# Nanobody mutations at the surface of a leucine-rich repeat domain

A shallow protein surface that mixes charged, polar and hydrophobic groups poses a difficult chemical problem. A binder must replace the water around the polar groups with well-placed partners while covering the scattered nonpolar patches. The target here was a leucine-rich repeat domain-containing protein from Streptomyces, possibly a single domain of it, and the binder was a 119-residue nanobody. All structures and binding effects described here were computed, and none was measured.

Target sequence: MIDQASVDLGTVVRHQELTRLYVGSCRRVSGLEALRELPHLTYLSLSDCEGPIDLTPLAGLENLTIHTYLNTPVRGAALFPPERLIRHR

Starting nanobody: QVKLQESGGGLVQPGESLTLSCAVSVRISIMNIVGWYRQAPGKQREMVASITKLGRLEYLDSVKGRFTVSRDNTKNTVKLQMNSLKPEDTAIYYCNAIRLFLSEKYDYWGQGTQVTVSS

Predicted structure:
Amino acid sequence: MIDQASVDLGTVVRHQELTRLYVGSCRRVSGLEALRELPHLTYLSLSDCEGPIDLTPLAGLENLTIHTYLNTPVRGAALFPPERLIRHR
Amino acid sequence: QVKLQESGGGLVQPGESLTLSCAVSVRISIMNIVGWYRQAPGKQREMVASITKLGRLEYLDSVKGRFTVSRDNTKNTVKLQMNSLKPEDTAIYYCNAIRLFLSEKYDYWGQGTQVTVSS
């Protein structure tokens, strides 16, 4: 198993200035709850990821819009109004 | 910096085959999505085929079953095998690569190679 396809989003918290984040081509995505610590984050893209990715920790982030691409599997989608979770093909 | 160079285009008869190749100047394994677009005169550029880092494939409906995209991480190349070519496949074919890194989306394009299928 090549670990390069894994990402721990806890590692991006040091970038407090981030307004946009692209997560792509990951077999494992962890640490989504850490994104709650990014005060300016308004855009998250998830593409080409194995899943399912549990979005539940992000449900309270009312200024964040999540975009999923390439049928990236997610959990917790029902917690999001359509304008905050946009599912692309 | 990053360079994509297409080759393999040409003039062919209907029903014939061509293989397009795209040489990538950096490790292709850093690219999240690689693939091929085409543009015929007077038309918008359209996606033909793509393959992701995790191996997901997408094809334009009109080329399914005739075209095959592949990537070779060892040779840093992307290929498009085009079988059963038709006059409507005539276009400039462009190699494309997308890299996603933190807050950045990098979108790279080759110069294009002409494919002409005689009518």

Residues are numbered sequentially along each chain, without an antibody numbering scheme. In the starting model, the binder's CDR1 and CDR2 met a target loop region containing S25, R27 and D48, while CDR3 lay against the target's Y22, V12 and H15. Each trial mutated the baseline, meaning the best design up to that point, and was compared with it.

## The interface margins and the target's S25 loop

Trial 1 combined E58->K in CDR2 with E104->H in CDR3. The two glutamates had only grazed the target's R89 and Y22, respectively. Together the mutations raised predicted affinity, and this design became the baseline. K58 now rested against the target's L70, while H104 remained at the edge of Y22. The new nonpolar contact or the removal of acidic groups may have helped, but neither mutation could be credited alone.

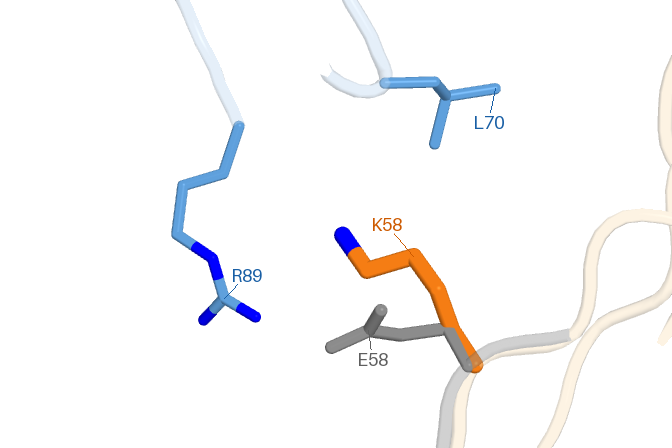
The E58->K mutation near target L70 and R89, with the old side chain gray, the new one orange and target residues blue. In every panel, a dashed line is a polar contact in that particular model; only those that persist from model to model count as bonds in the text.

Trial 2 paired N32->M with K53->N. The binder's N32 had hydrogen-bonded to the target's S25 and G24 backbone, and K53 had lain against S25, with its backbone bonded to D48. This variant underperformed the baseline in predicted binding and was set aside. M32 contacted G24 and S47 without hydrogen bonding, and N53 made only glancing contacts. The binder's L54 and R56 also lost hydrogen bonds to the target, suggesting that the polar network had loosened beyond the mutated positions.

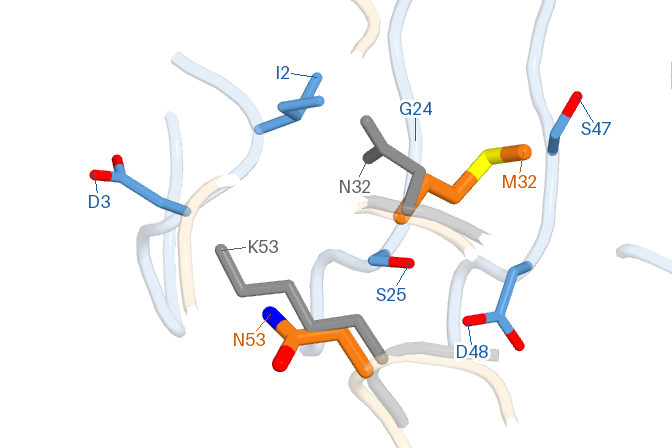
The N32->M and K53->N mutations beside target G24, S25, S47 and D48.

Trial 3 made S103->G in CDR3, where the serine had brushed the target's L18, R20 and Y22. The complex was predicted to form far less readily, and the serine was kept. No reliable binding geometry emerged. Such light contacts did not explain so large an effect, though glycine may have made the loop too flexible beside the backbone hydrogen bond between binder L102 and target Y22.

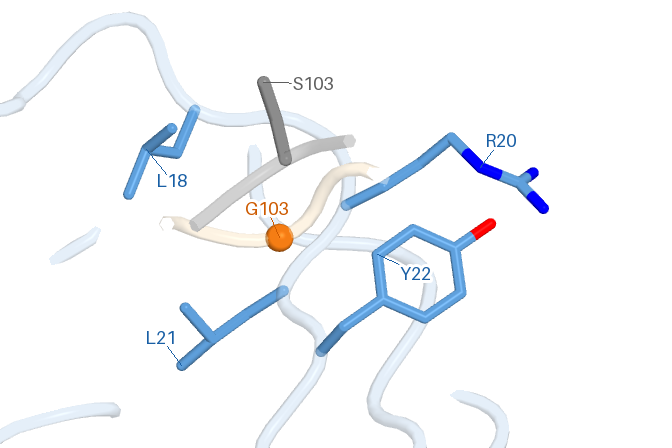
The S103->G variant laid onto the earlier pose, near target L18, R20 and Y22.

## CDR2 around the target's D48

Trial 4 introduced L54->K. The leucine had nestled among the target's S25, R27 and D48, with a backbone hydrogen bond to D48. The mutation sharply lowered predicted affinity and was dropped. The variant could not be placed on the target with confidence. Leucine's shape probably suited this niche, and a lysine would also have brought positive charge close to R27.

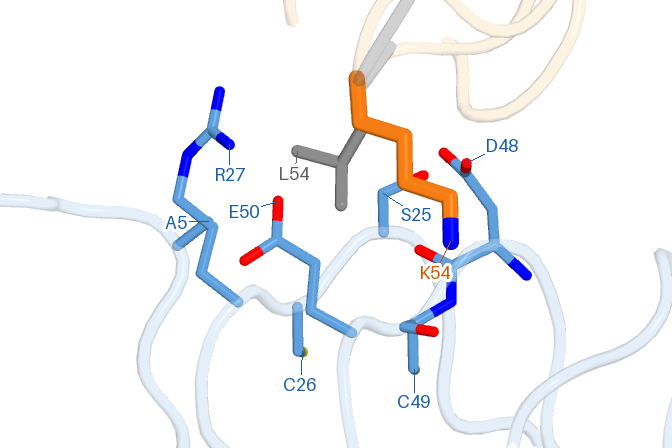
The L54->K variant laid onto the earlier pose, near target S25, R27 and D48.

Trial 5 tested R56->P, replacing an arginine that formed a salt bridge with the target's D48 and a hydrogen bond to the C49 backbone. The proline variant fell far short of the baseline in modelled binding and was not retained. P56 only skimmed D48. Proline could supply neither interaction, and its ring may also have distorted CDR2.

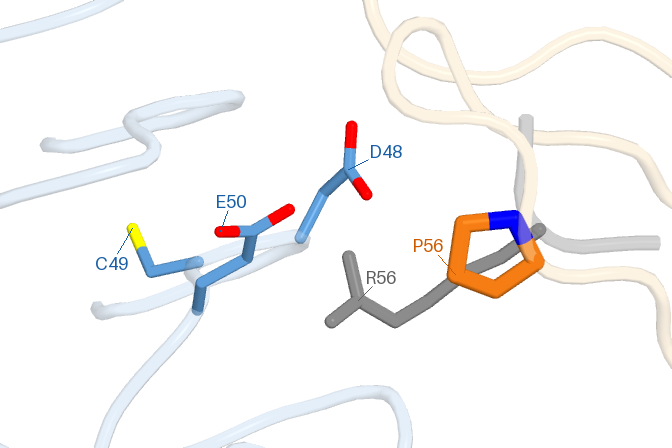
The R56->P mutation beside target D48, C49 and E50.

## CDR1 and CDR3 along the target's strands

Trial 6 combined I33->R with L100->P. The binder's I33 had lightly touched the target's S47 and L70, and L100 had leaned on the Y22 ring. Complex formation was predicted to be much less favorable, so the baseline stood. The modelling gave no dependable arrangement of the two chains. A bulky charge in CDR1 or a constrained backbone in CDR3 could each have been responsible.

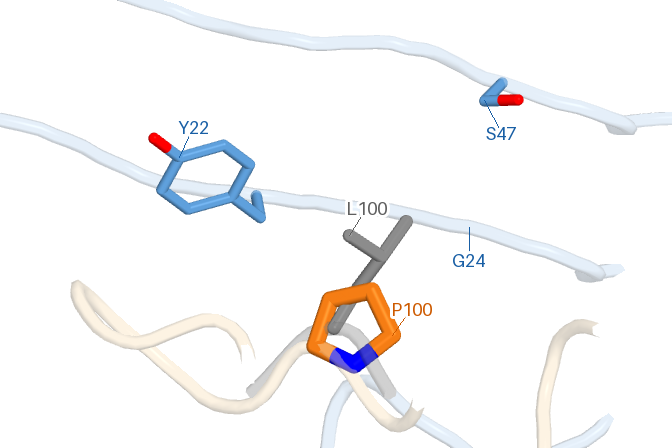
The L100->P mutation near target Y22, G24 and S47.

Trial 7 made L102->W. In the baseline, this leucine's main contact was a backbone-to-backbone hydrogen bond with the target's Y22. The mutation lowered computed affinity and was not carried forward. W102 preserved that bond and reached the target's V12, so the contacts did not account for the loss. The large indole may have fitted the local surface awkwardly.

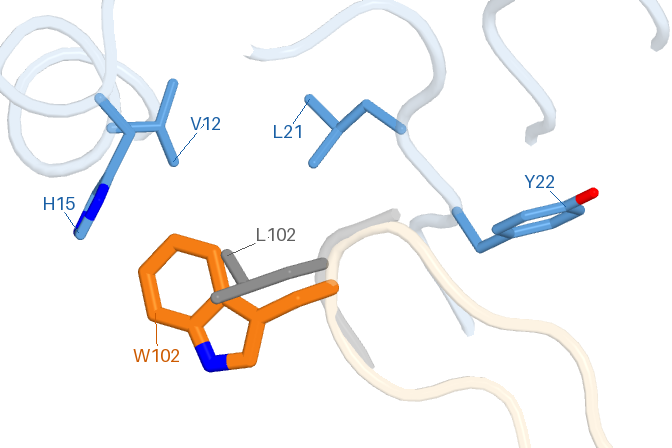
The L102->W mutation among target V12, H15, L21 and Y22.

## CDR2 between the target's L70 and S25

Trial 8 introduced K58->I, where the lysine had rested against the target's L70. This variant roughly matched the baseline in predicted binding, and the lysine stayed. I58 also contacted L70, as the binder's R56 now did, although R56 lost its hydrogen bond to the C49 backbone. A positive charge at position 58 therefore seemed dispensable, with an aliphatic surface serving about as well.

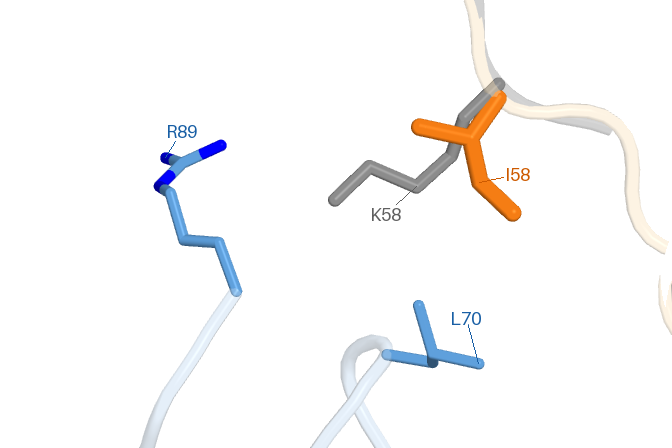
The K58->I mutation near target L70 and R89.

Trial 9 combined T52->V with K58->E, which restored the starting glutamate. T52 had sat against the target's D48 and hydrogen-bonded to it, while K58 had contacted L70. The complex was expected to form far less readily, and both mutations were discarded. No trustworthy pose was found. Valine is close to threonine in size but lacks the hydroxyl that can bond to a carboxylate, although the returning negative charge may have contributed too.

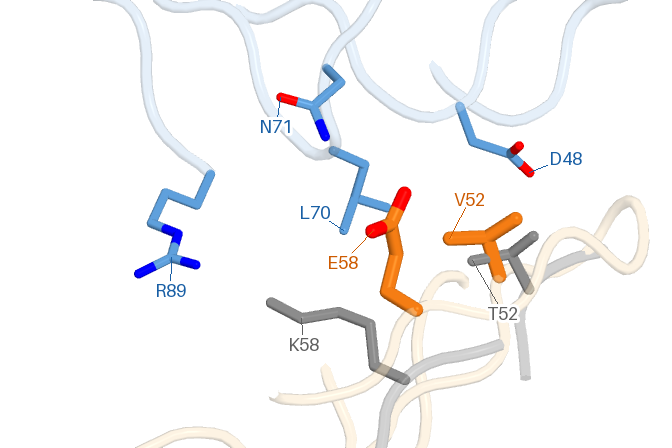
The T52->V and K58->E mutations near target D48, L70 and R89.

Trial 10 paired N32->R with L54->Y. The asparagine had bonded to the target's G24 and S25, and the leucine had filled the space among S25, R27 and D48. These mutations greatly reduced predicted affinity and were not adopted. The binder's position was left uncertain. Both replacements were larger than the originals, so crowding around S25 was plausible, from either or both.

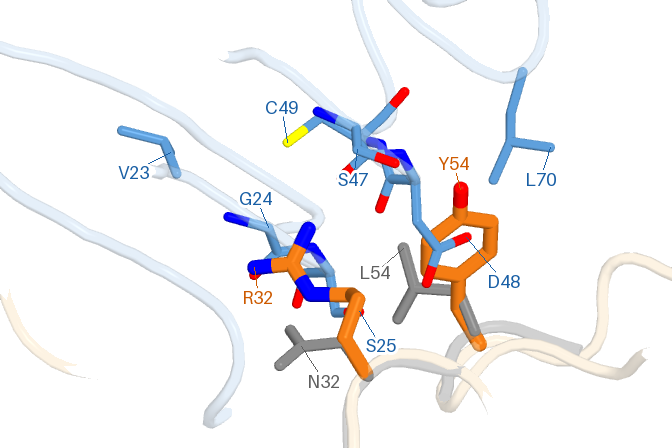
The N32->R and L54->Y variant laid onto the earlier pose, near target G24, S25 and D48.

Trial 11 made T52->L and L54->I, altering a threonine and a leucine that both pressed against and hydrogen-bonded to the target's D48. The variant performed far below the baseline in computed binding and was set aside. It had no well-defined pose. Leucine removed the hydroxyl at position 52, and isoleucine moved the branch at position 54 nearer the backbone, but their effects could not be separated.

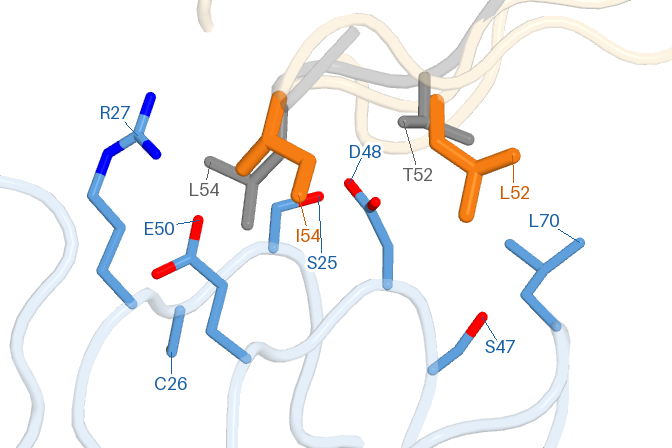
The T52->L and L54->I variant laid onto the earlier pose, near target S25, R27 and D48.

## CDR3 beside the target's V12 and H15

Trial 12 tested L102->F at the residue whose backbone paired with that of the target's Y22. The complex was predicted to form more readily, and this design became the baseline. F102 kept the hydrogen bond and settled against the target's V12, H15 and L18. A phenyl ring apparently covered this largely nonpolar patch better than leucine did, without the extra bulk of tryptophan.

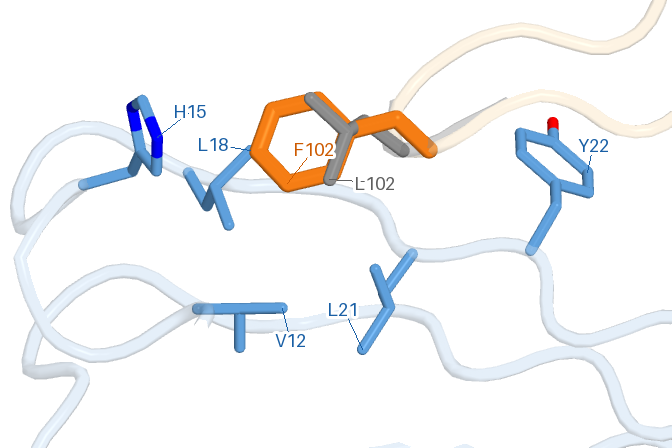
The L102->F mutation among target V12, H15, L18 and Y22.

## CDR1 and CDR2 near the target's D3 and S25

Trial 13 introduced K53->D. In the new baseline, K53 formed a salt bridge with the target's D3, lay against S25 and bonded through its backbone to D48. The mutation steeply lowered predicted affinity and was dropped. No convincing complex was obtained. A short acidic side chain near D3 and D48 probably replaced attraction with repulsion.

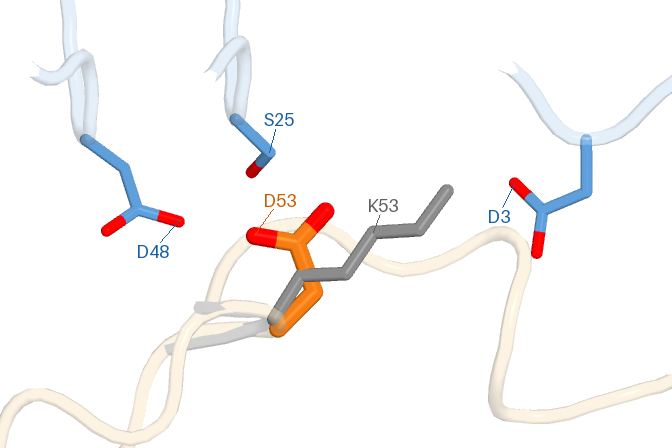
The K53->D variant laid onto the earlier pose, near target D3, S25 and D48.

Trial 14 combined N32->Y with L100->Y. N32 had hydrogen-bonded to the target's S25, and L100 had rested on Y22. The variant trailed the baseline by a wide margin in modelled binding and was not kept. Its placement could not be established reliably. Either ring might have been too large for its site, and the asparagine's amide was lost as well.

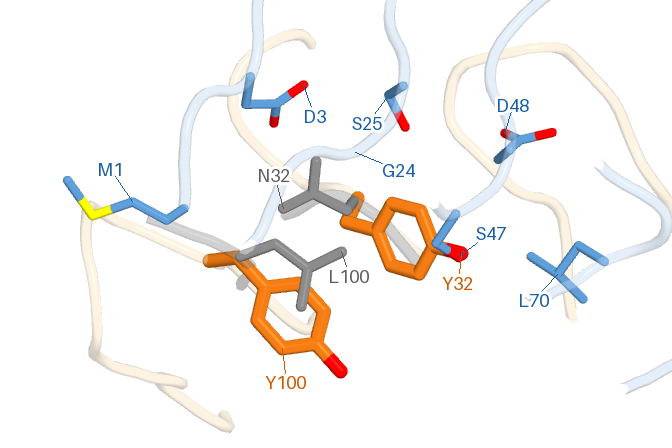
The N32->Y and L100->Y mutations, with target D3, G24, S25 and S47.

Trial 15 made K53->Y, replacing the lysine that engaged the target's D3, S25 and D48. The complex was predicted to form less readily, and the lysine was retained. Y53 maintained the S25 contact and the backbone bond to D48 but could not form the salt bridge with D3. This suggested that the charge mattered, and that a neutral ring was less disruptive than an acid.

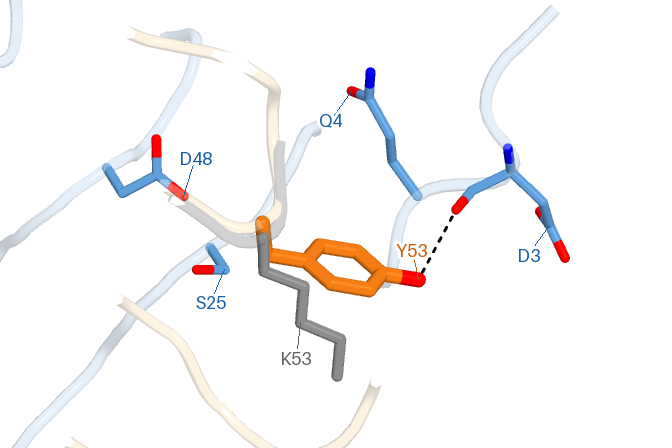
The K53->Y mutation near target D3, S25 and D48.

Trial 16 tested N32->S at the asparagine bonded to the target's S25. The mutation markedly lowered predicted affinity, leaving the baseline unchanged. S32 made only faint contact with S25, and the binder's K53 and L54 both lost their backbone bonds to D48. Serine was probably too short to reach, and asparagine may also have helped hold CDR2 in position.

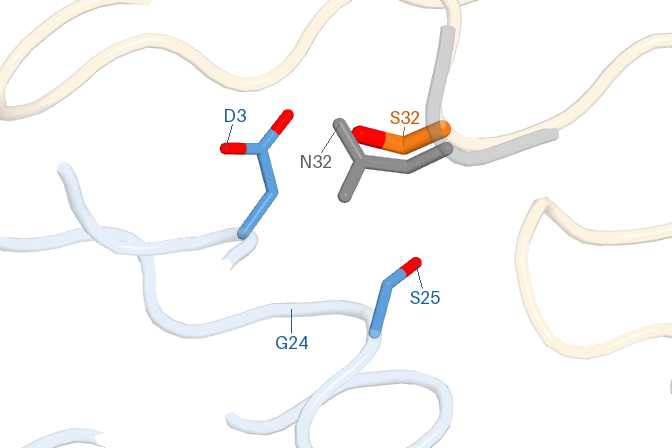
The N32->S mutation near target D3, G24 and S25.

## The resulting design and the target's preferences

The best design came from trial 12 and carried E58->K, E104->H and L102->F. It was predicted to bind far better than the starting nanobody, although its modelled interface was only moderately confident. In that model, K58 hydrogen-bonded to the backbone of the target's R89.

Final nanobody: QVKLQESGGGLVQPGESLTLSCAVSVRISIMNIVGWYRQAPGKQREMVASITKLGRLKYLDSVKGRFTVSRDNTKNTVKLQMNSLKPEDTAIYYCNAIRLFFSHKYDYWGQGTQVTVSS

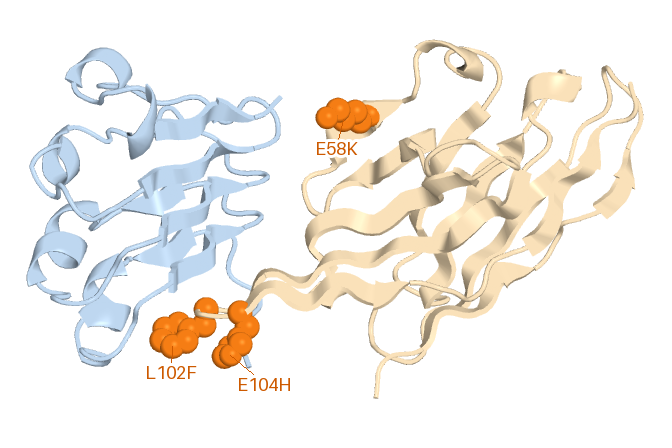
The final complex, with the target pale blue, the binder pale orange and side chains that differ from the start as orange spheres.

The predictions favored a precisely fitted, largely polar surface around the target's S25 and D48. On the binder, this meant asparagine at 32 for S25, leucine at 54 beside R27, lysine at 53 for D3 and arginine at 56 for D48. Threonine at 52 also bonded to D48, though it was changed only in pairs. Position 58 accepted either lysine or isoleucine near L70.

In CDR3, the predictions favored phenylalanine at 102, covering the target's V12, H15 and L18 while its backbone paired with Y22. Serine was preferred to glycine at 103, and L100 and K105 lay against Y22, though neither was tested alone. The changes to avoid were shortening position 32, placing an acid at 53 or a lysine at 54, putting proline at 56, and enlarging 102 to tryptophan.